Researcher: An arginine juts from a helix of our target, a probable 2-phosphosulfolactate phosphatase, and meets both a tryptophan and an aspartate of a 76-residue minibinder.

The target sequence: MKINLYFTPGEFQEEDLRDSTAVVVDVLRASTTICYALKNRCREIIPAAEVEEAVRLARQWQADDVLLCGEREGQRIEGFDLGNSPLEYKRSVVEDKILVHSSTNGSFVLVKAKASLKTYVAGFVNLQAVVKALLENGESVAILCAGKLGRFSIEDAVCAGMIVKSLQQHDAKIQIADSAVAAKILFEKYSSNILGLLQNCEHGRYLISLGLMKDLEVCAQVSTIDVVPTYRDGVIKKNMR

The starting binder: MPNWTPAEMFARADAMERQAASGEDLTDEQWDAYDYIKAWAEAHPDDPDGIRLLAQLDRILGLLLQVREADRAANR

Predicted structure:
Amino acid sequence: MKINLYFTPGEFQEEDLRDSTAVVVDVLRASTTICYALKNRCREIIPAAEVEEAVRLARQWQADDVLLCGEREGQRIEGFDLGNSPLEYKRSVVEDKILVHSSTNGSFVLVKAKASLKTYVAGFVNLQAVVKALLENGESVAILCAGKLGRFSIEDAVCAGMIVKSLQQHDAKIQIADSAVAAKILFEKYSSNILGLLQNCEHGRYLISLGLMKDLEVCAQVSTIDVVPTYRDGVIKKNMR
Amino acid sequence: MPNWTPAEMFARADAMERQAASGEDLTDEQWDAYDYIKAWAEAHPDDPDGIRLLAQLDRILGLLLQVREADRAANR
Repeated sequence: MKINLYFTPGEFQEEDLRDSTAVVVDVLRASTTICYALKNRCREIIPAAEVEEAVRLARQWQADDVLLCGEREGQRIEGFDLGNSPLEYKRSVVEDKILVHSSTNGSFVLVKAKASLKTYVAGFVNLQAVVKALLENGESVAILCAGKLGRFSIEDAVCAGMIVKSLQQHDAKIQIADSAVAAKILFEKYSSNILGLLQNCEHGRYLISLGLMKDLEVCAQVSTIDVVPTYRDGVIKKNMR
Repeated sequence: MPNWTPAEMFARADAMERQAASGEDLTDEQWDAYDYIKAWAEAHPDDPDGIRLLAQLDRILGLLLQVREADRAANR
């Protein structure tokens, strides 16, 4: 097993992901929201890059079977059923629904990762579940930080570093790229106060300015959700086994 | 591949808007026209016709969301 890590989407090409399991990290909030939706038994999640794509996709199902979900600038898209707060994705709302989900940053990275063997979605909330699945596969790993509008996001890097450290604790012989070494150091700096990290990073401060402090509290929870969202063929489902 | 004039694009956007306003979904052909018009308007960001076409496409999406909500209400 070898671990490569990319701090922004611009740092990798699709060919770099061949023969690897990709792990997309988008802590605030897409990864966390996707974990909550699947924990609460939604049928599947279909990422959509554009609002009109989401509207068009939703017409393919009975209106009661599908929810339009997503945000622009952190706010629910007008006319959509749900925004991007994990707290909106309650079982009574999402159970057995198809979720067409449009977010600013997450959809781009998932589509760019299509050359990988499979793509997992990770945040702090499902950290241990993702680490377990990666160890069971035994394949090389490419950790892809979604960032914010193509730029570095420290919260994604810290979460990615936690994945690296957790994998190495299981097998010290795992080879890691220099970017993974750097991310691990970032995690070690913030490991005692993940919530504080989220409150002080650029994206976290922006979400607080929108009144979304409770989302940061949820996103800071570590390994409270035991699902591994898996993206394949345009659809995100739970990893089976 | 279409080489529509702005007048031809407005005629198609007007038809889409009327159809959505009447409570009907766009056809596959109309979605293709939507995609073409959007791409054209984005490639001509300073053209007044492009600006008006993008505003009309936004109105069409709003109407389609209303159609969806009406369908959901009818199922209750």

What should I know before comparing candidates?

Modeller: All the structures and outcomes here are computed, and none is measured. Mutations are always in the binder, and each candidate is built from and compared with the current lead, initially the starting design.

Researcher: What does R72K, in helix 3, do?

Modeller: Predicted binding is about the same. Lysine keeps the salt bridge to the target's Asp81 but drops arginine's packing against Ala63, which suggests the charge matters more.

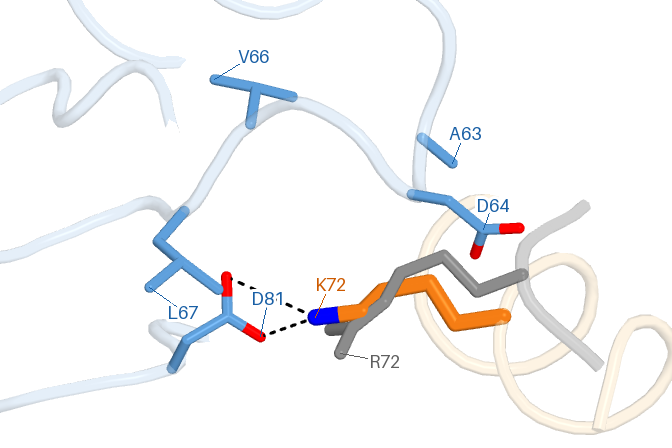
R72K near target Ala63 and Asp81, with the old side chain gray, the new one orange and target residues blue. Only one of the repeated predictions is pictured each time, with dashes for its possible hydrogen bonds; the discussion ignores those that don't recur across predictions.

Researcher: And R72T?

Modeller: The modelled interaction gets weaker. Short, neutral threonine loses the Asp81 bridge and only grazes target Ala63 and Asp64. Binder Asp25 also stops packing against target Arg59.

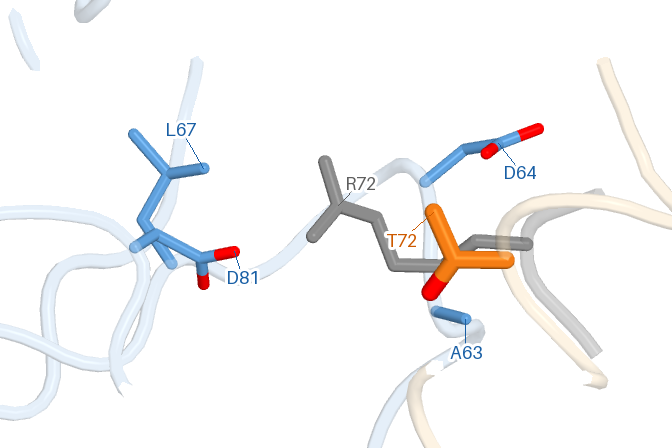
R72T with target Ala63, Asp64 and Asp81.

Researcher: What about L65Q, earlier in that helix?

Modeller: Predicted binding is far weaker. Leucine rests against target Val55, Gly79 and Phe80, whereas the glutamine candidate has no reliable placement. A flexible polar amide probably suits this greasy patch poorly.

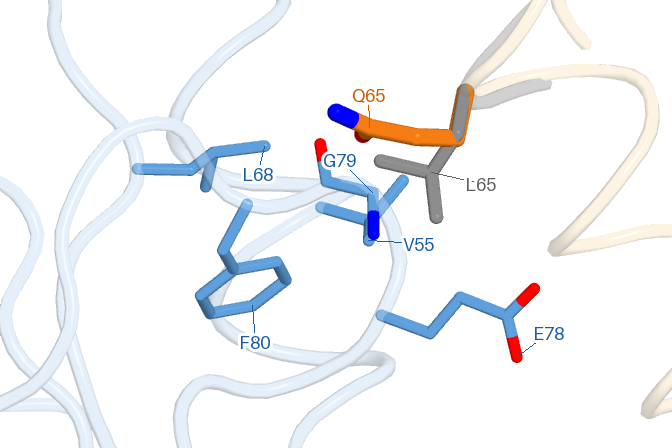
L65Q overlaid on the earlier design's pose, near target Val55, Gly79 and Phe80.

Researcher: In helix 2, how does W31T fare?

Modeller: The modelled interaction gets much weaker. Tryptophan lies against target Arg56, and with threonine the binding arrangement becomes uncertain. Threonine is presumably too small to cover the arginine.

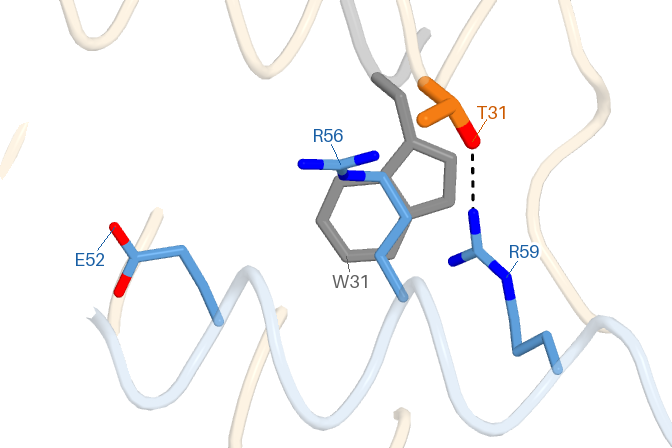
W31T beside target Arg56 and Arg59.

Researcher: And W31F?

Modeller: Predicted binding is stronger, making this the current lead. Phenylalanine keeps the Arg56 contact and adds target Arg59, so the smaller ring may fit these arginines better. Binder Asp28 gains a backbone hydrogen bond with Arg56, and Leu61 reaches target Val51, though binder Asp35 now sits near the target's like-charged Glu52.

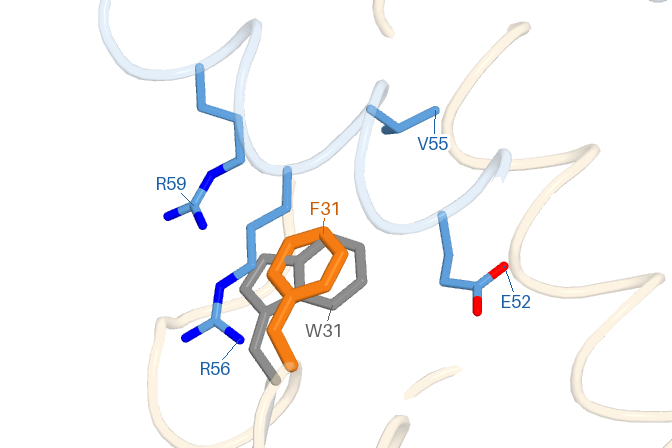
W31F with target Val55, Arg56 and Arg59.

Researcher: What happens with R72N?

Modeller: It makes the modelled interaction weaker. Asparagine just brushes target Ala63 and, like threonine, loses the Asp81 salt bridge. That again points to a need for positive charge with reach.

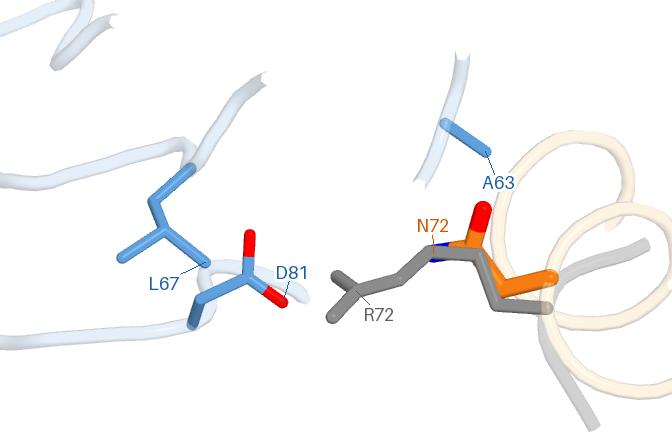
R72N near target Ala63 and Asp81.

Researcher: How about D35S, in helix 2?

Modeller: Predicted binding is far stronger, and this becomes the current lead. Aspartate bridges to target Arg56 but lies close to Glu52, while serine merely skims Glu52. Relief from charge repulsion seems to outweigh the lost bridge, perhaps because binder Asp28 and Asp32 also pair with Arg56.

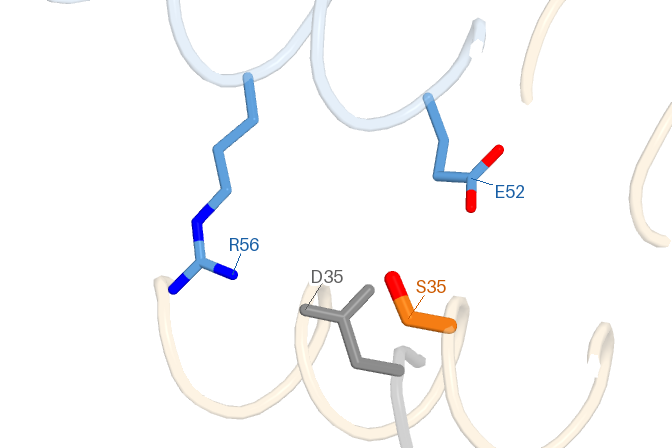
D35S with target Glu52 and Arg56.

Researcher: What does L65F give?

Modeller: Essentially unchanged predicted binding, so leucine stays. In the current lead it touches target Gly79 and Phe80, and phenylalanine adds Val55 and Leu68. Binder Phe31 also reaches Val55, and Arg72 hydrogen-bonds to the backbone of target Val66. The contacts don't explain why these additions bring no gain.

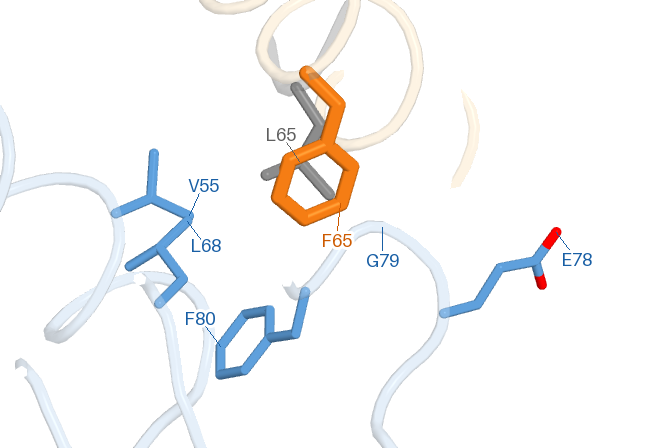
L65F among target Val55, Leu68, Gly79 and Phe80.

Researcher: And D28Y+D32Y+R68L, spanning helices 2 and 3?

Modeller: The modelled interaction gets far weaker. Both aspartates lose their salt bridges to target Arg56, and neither tyrosine finds a lasting partner. Leucine at 68 touches target Ala63 and Leu68, but gives up arginine's Asp81 bridge and its hydrogen bond to the Val66 backbone. New contacts elsewhere, including binder Asp71 with target Arg59, don't compensate. Lost charge pairing is a likely cause, though no single mutation can be blamed.

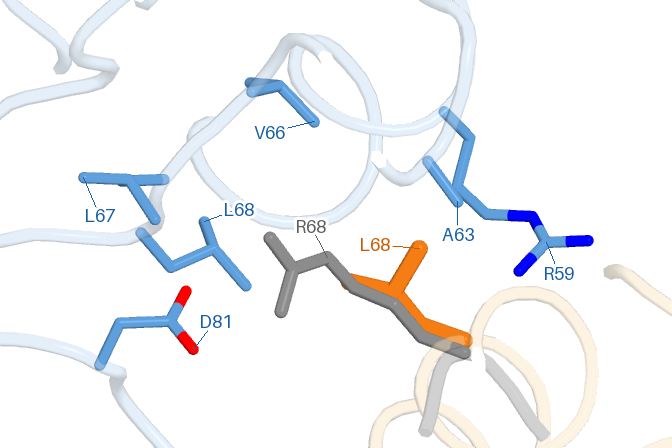
R68L near target Ala63, Val66, Leu68 and Asp81.

Researcher: What about D25N+L65F+N75G, with two loop mutations?

Modeller: Predicted binding is stronger, and all three carry forward into the current lead. Asn25 still lies against target Arg59, without aspartate's salt bridge. Phe65 again adds target Val55 and Leu68, and Gly75 trades a faint contact with target Asp64 for one with Gln62. Binder Phe31 and Leu64 pick up Val55, while Leu61 leaves Val51 and Val55. Since L65F alone is neutral, the loop mutations probably contribute, independently or together with it.

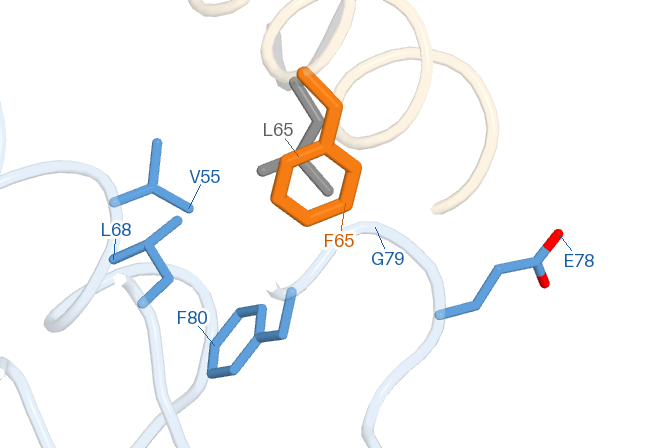
L65F beside target Val55, Leu68, Gly79 and Phe80.

Researcher: How does L26E+F65L+R72Q compare?

Modeller: Its predicted binding is much weaker. In the loop, Glu26 replaces a backbone hydrogen bond to target Arg59 with a salt bridge and leans on Arg56, while binder Asp28 loses contacts there. Leu65 lets go of target Leu68 and Phe80. Gln72 only hydrogen-bonds to target Asp81 and loses the backbone bonds to Ala63 and Val66. That fits the other neutral replacements at 72, but the three effects can't be separated.

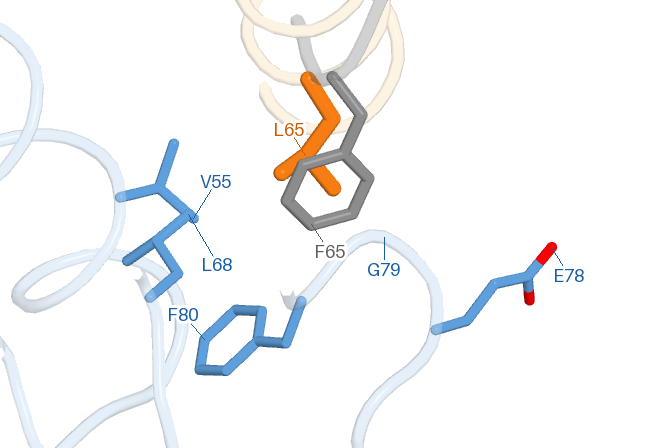
F65L with target Val55, Leu68, Gly79 and Phe80.

Researcher: What does L61G do in helix 3?

Modeller: The modelled interaction becomes far weaker. Leucine sits against target Glu52, and glycine holds no stable contact. Removing the side chain probably leaves a gap and may also loosen the helix.

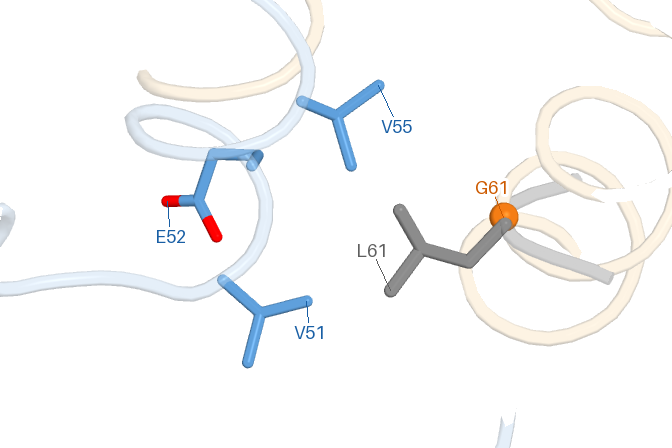
L61G near target Val51, Glu52 and Val55.

Researcher: And R52E+L61I+F65H, all in that helix?

Modeller: Predicted binding holds about level, so the current lead stays. Binder position 52 has no persistent target contact with either charge, and isoleucine preserves leucine's packing against target Glu52. His65 keeps target Gly79 and Phe80, loses Val55 and Leu68, and hydrogen-bonds to the Glu78 backbone. Its flat ring and that bond may explain why it is tolerated, unlike glutamine, although the mutations could be offsetting each other.

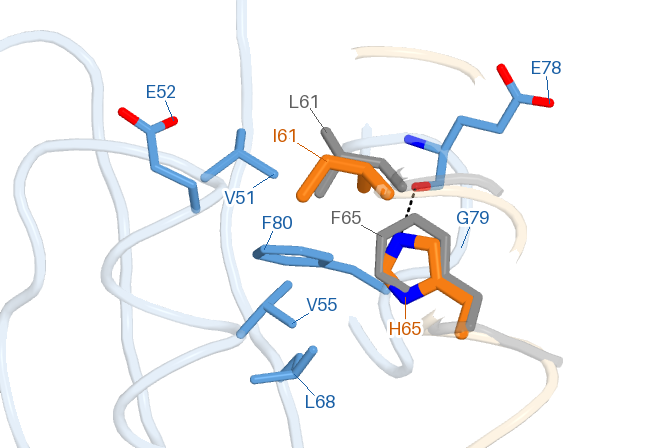
L61I+F65H with target Glu52, Glu78, Gly79 and Phe80.

Researcher: Back in helix 2, what about F31R?

Modeller: Far weaker predicted binding. Phenylalanine covers target Val55, Arg56 and Arg59, while the arginine candidate cannot be placed with confidence. A positive charge beside two target arginines would plausibly be repelled.

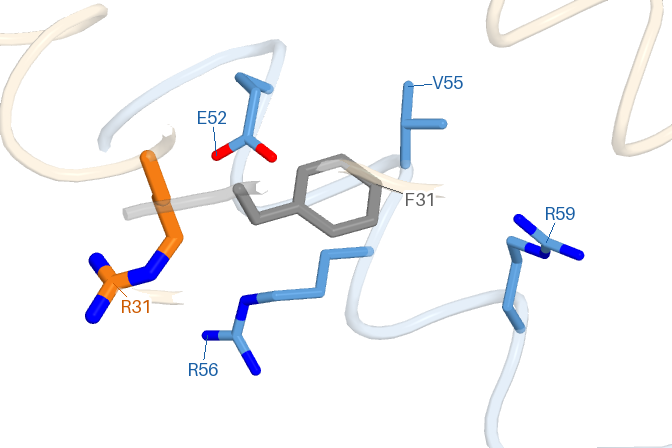
F31R beside target Val55, Arg56 and Arg59.

Researcher: How does L61F fare?

Modeller: The modelled interaction gets much weaker. The ring touches target Val51 and Val55 as well as Glu52, but binder Lys38 loses its salt bridge to target Glu50. The extra bulk may disturb the neighboring fit, so more contact need not help.

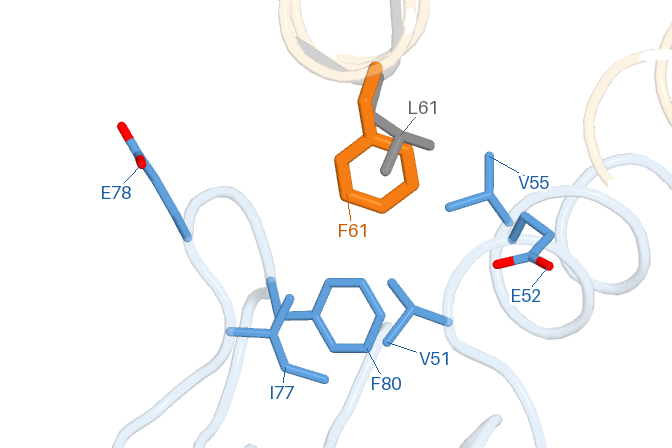
L61F among target Val51, Glu52 and Val55.

Researcher: And R52Q?

Modeller: Predicted binding hardly moves, and the mutation isn't kept. Neither side chain steadily engages the target, although binder Leu61 regains target Val51.

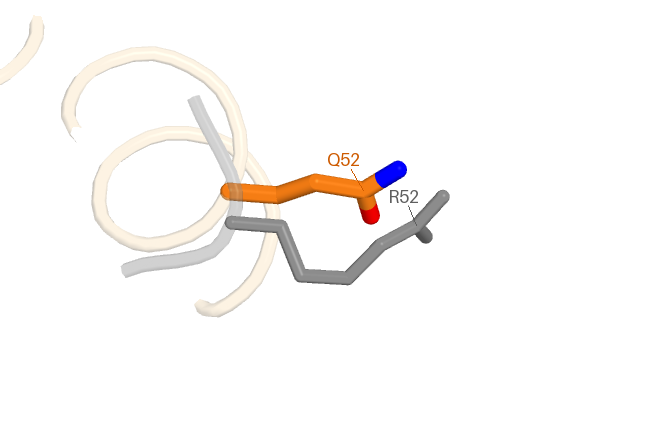
R52Q, with no target residue close enough to be drawn.

Researcher: Which candidate is best overall?

Modeller: The one carrying D25N+W31F+D35S+L65F+N75G, whose predicted binding is far stronger than the starting design's, with a confidently modelled interface.

Its sequence: MPNWTPAEMFARADAMERQAASGENLTDEQFDAYSYIKAWAEAHPDDPDGIRLLAQLDRILGLLFQVREADRAAGR

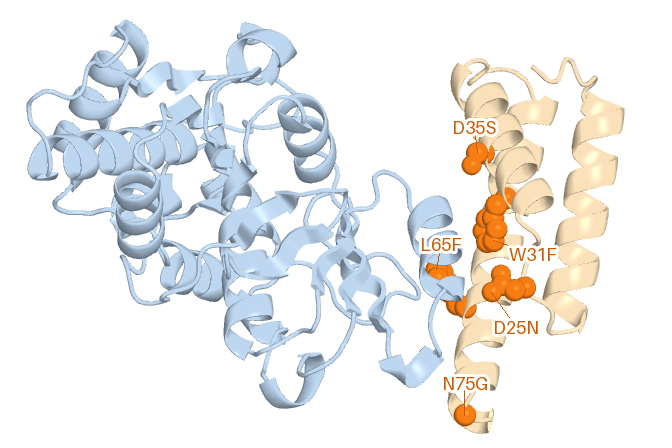
The final complex, with the target pale blue, the binder pale orange and side chains that differ from the start as orange spheres.

Researcher: So what does this target want from a binder?

Modeller: The predictions favor an aromatic ring at binder position 31, phenylalanine over tryptophan, against target Val55, Arg56 and Arg59, with Asp28 and Asp32 supplying opposite charge nearby. Near target Glu52, they favor small, neutral serine at 35 and a medium aliphatic residue at 61, while binder Lys38 pairs with target Glu50 and Glu52. Position 65 suits leucine or phenylalanine, and possibly histidine, over target Gly79 and Phe80. Long, positive side chains at 68 and 72 complement target Asp81, with clearer evidence for 72.

They disfavor threonine or arginine at 31, aspartate at 35, glycine or phenylalanine at 61, glutamine at 65, short neutral residues at 72, and removing the charges at 28, 32 and 68 together.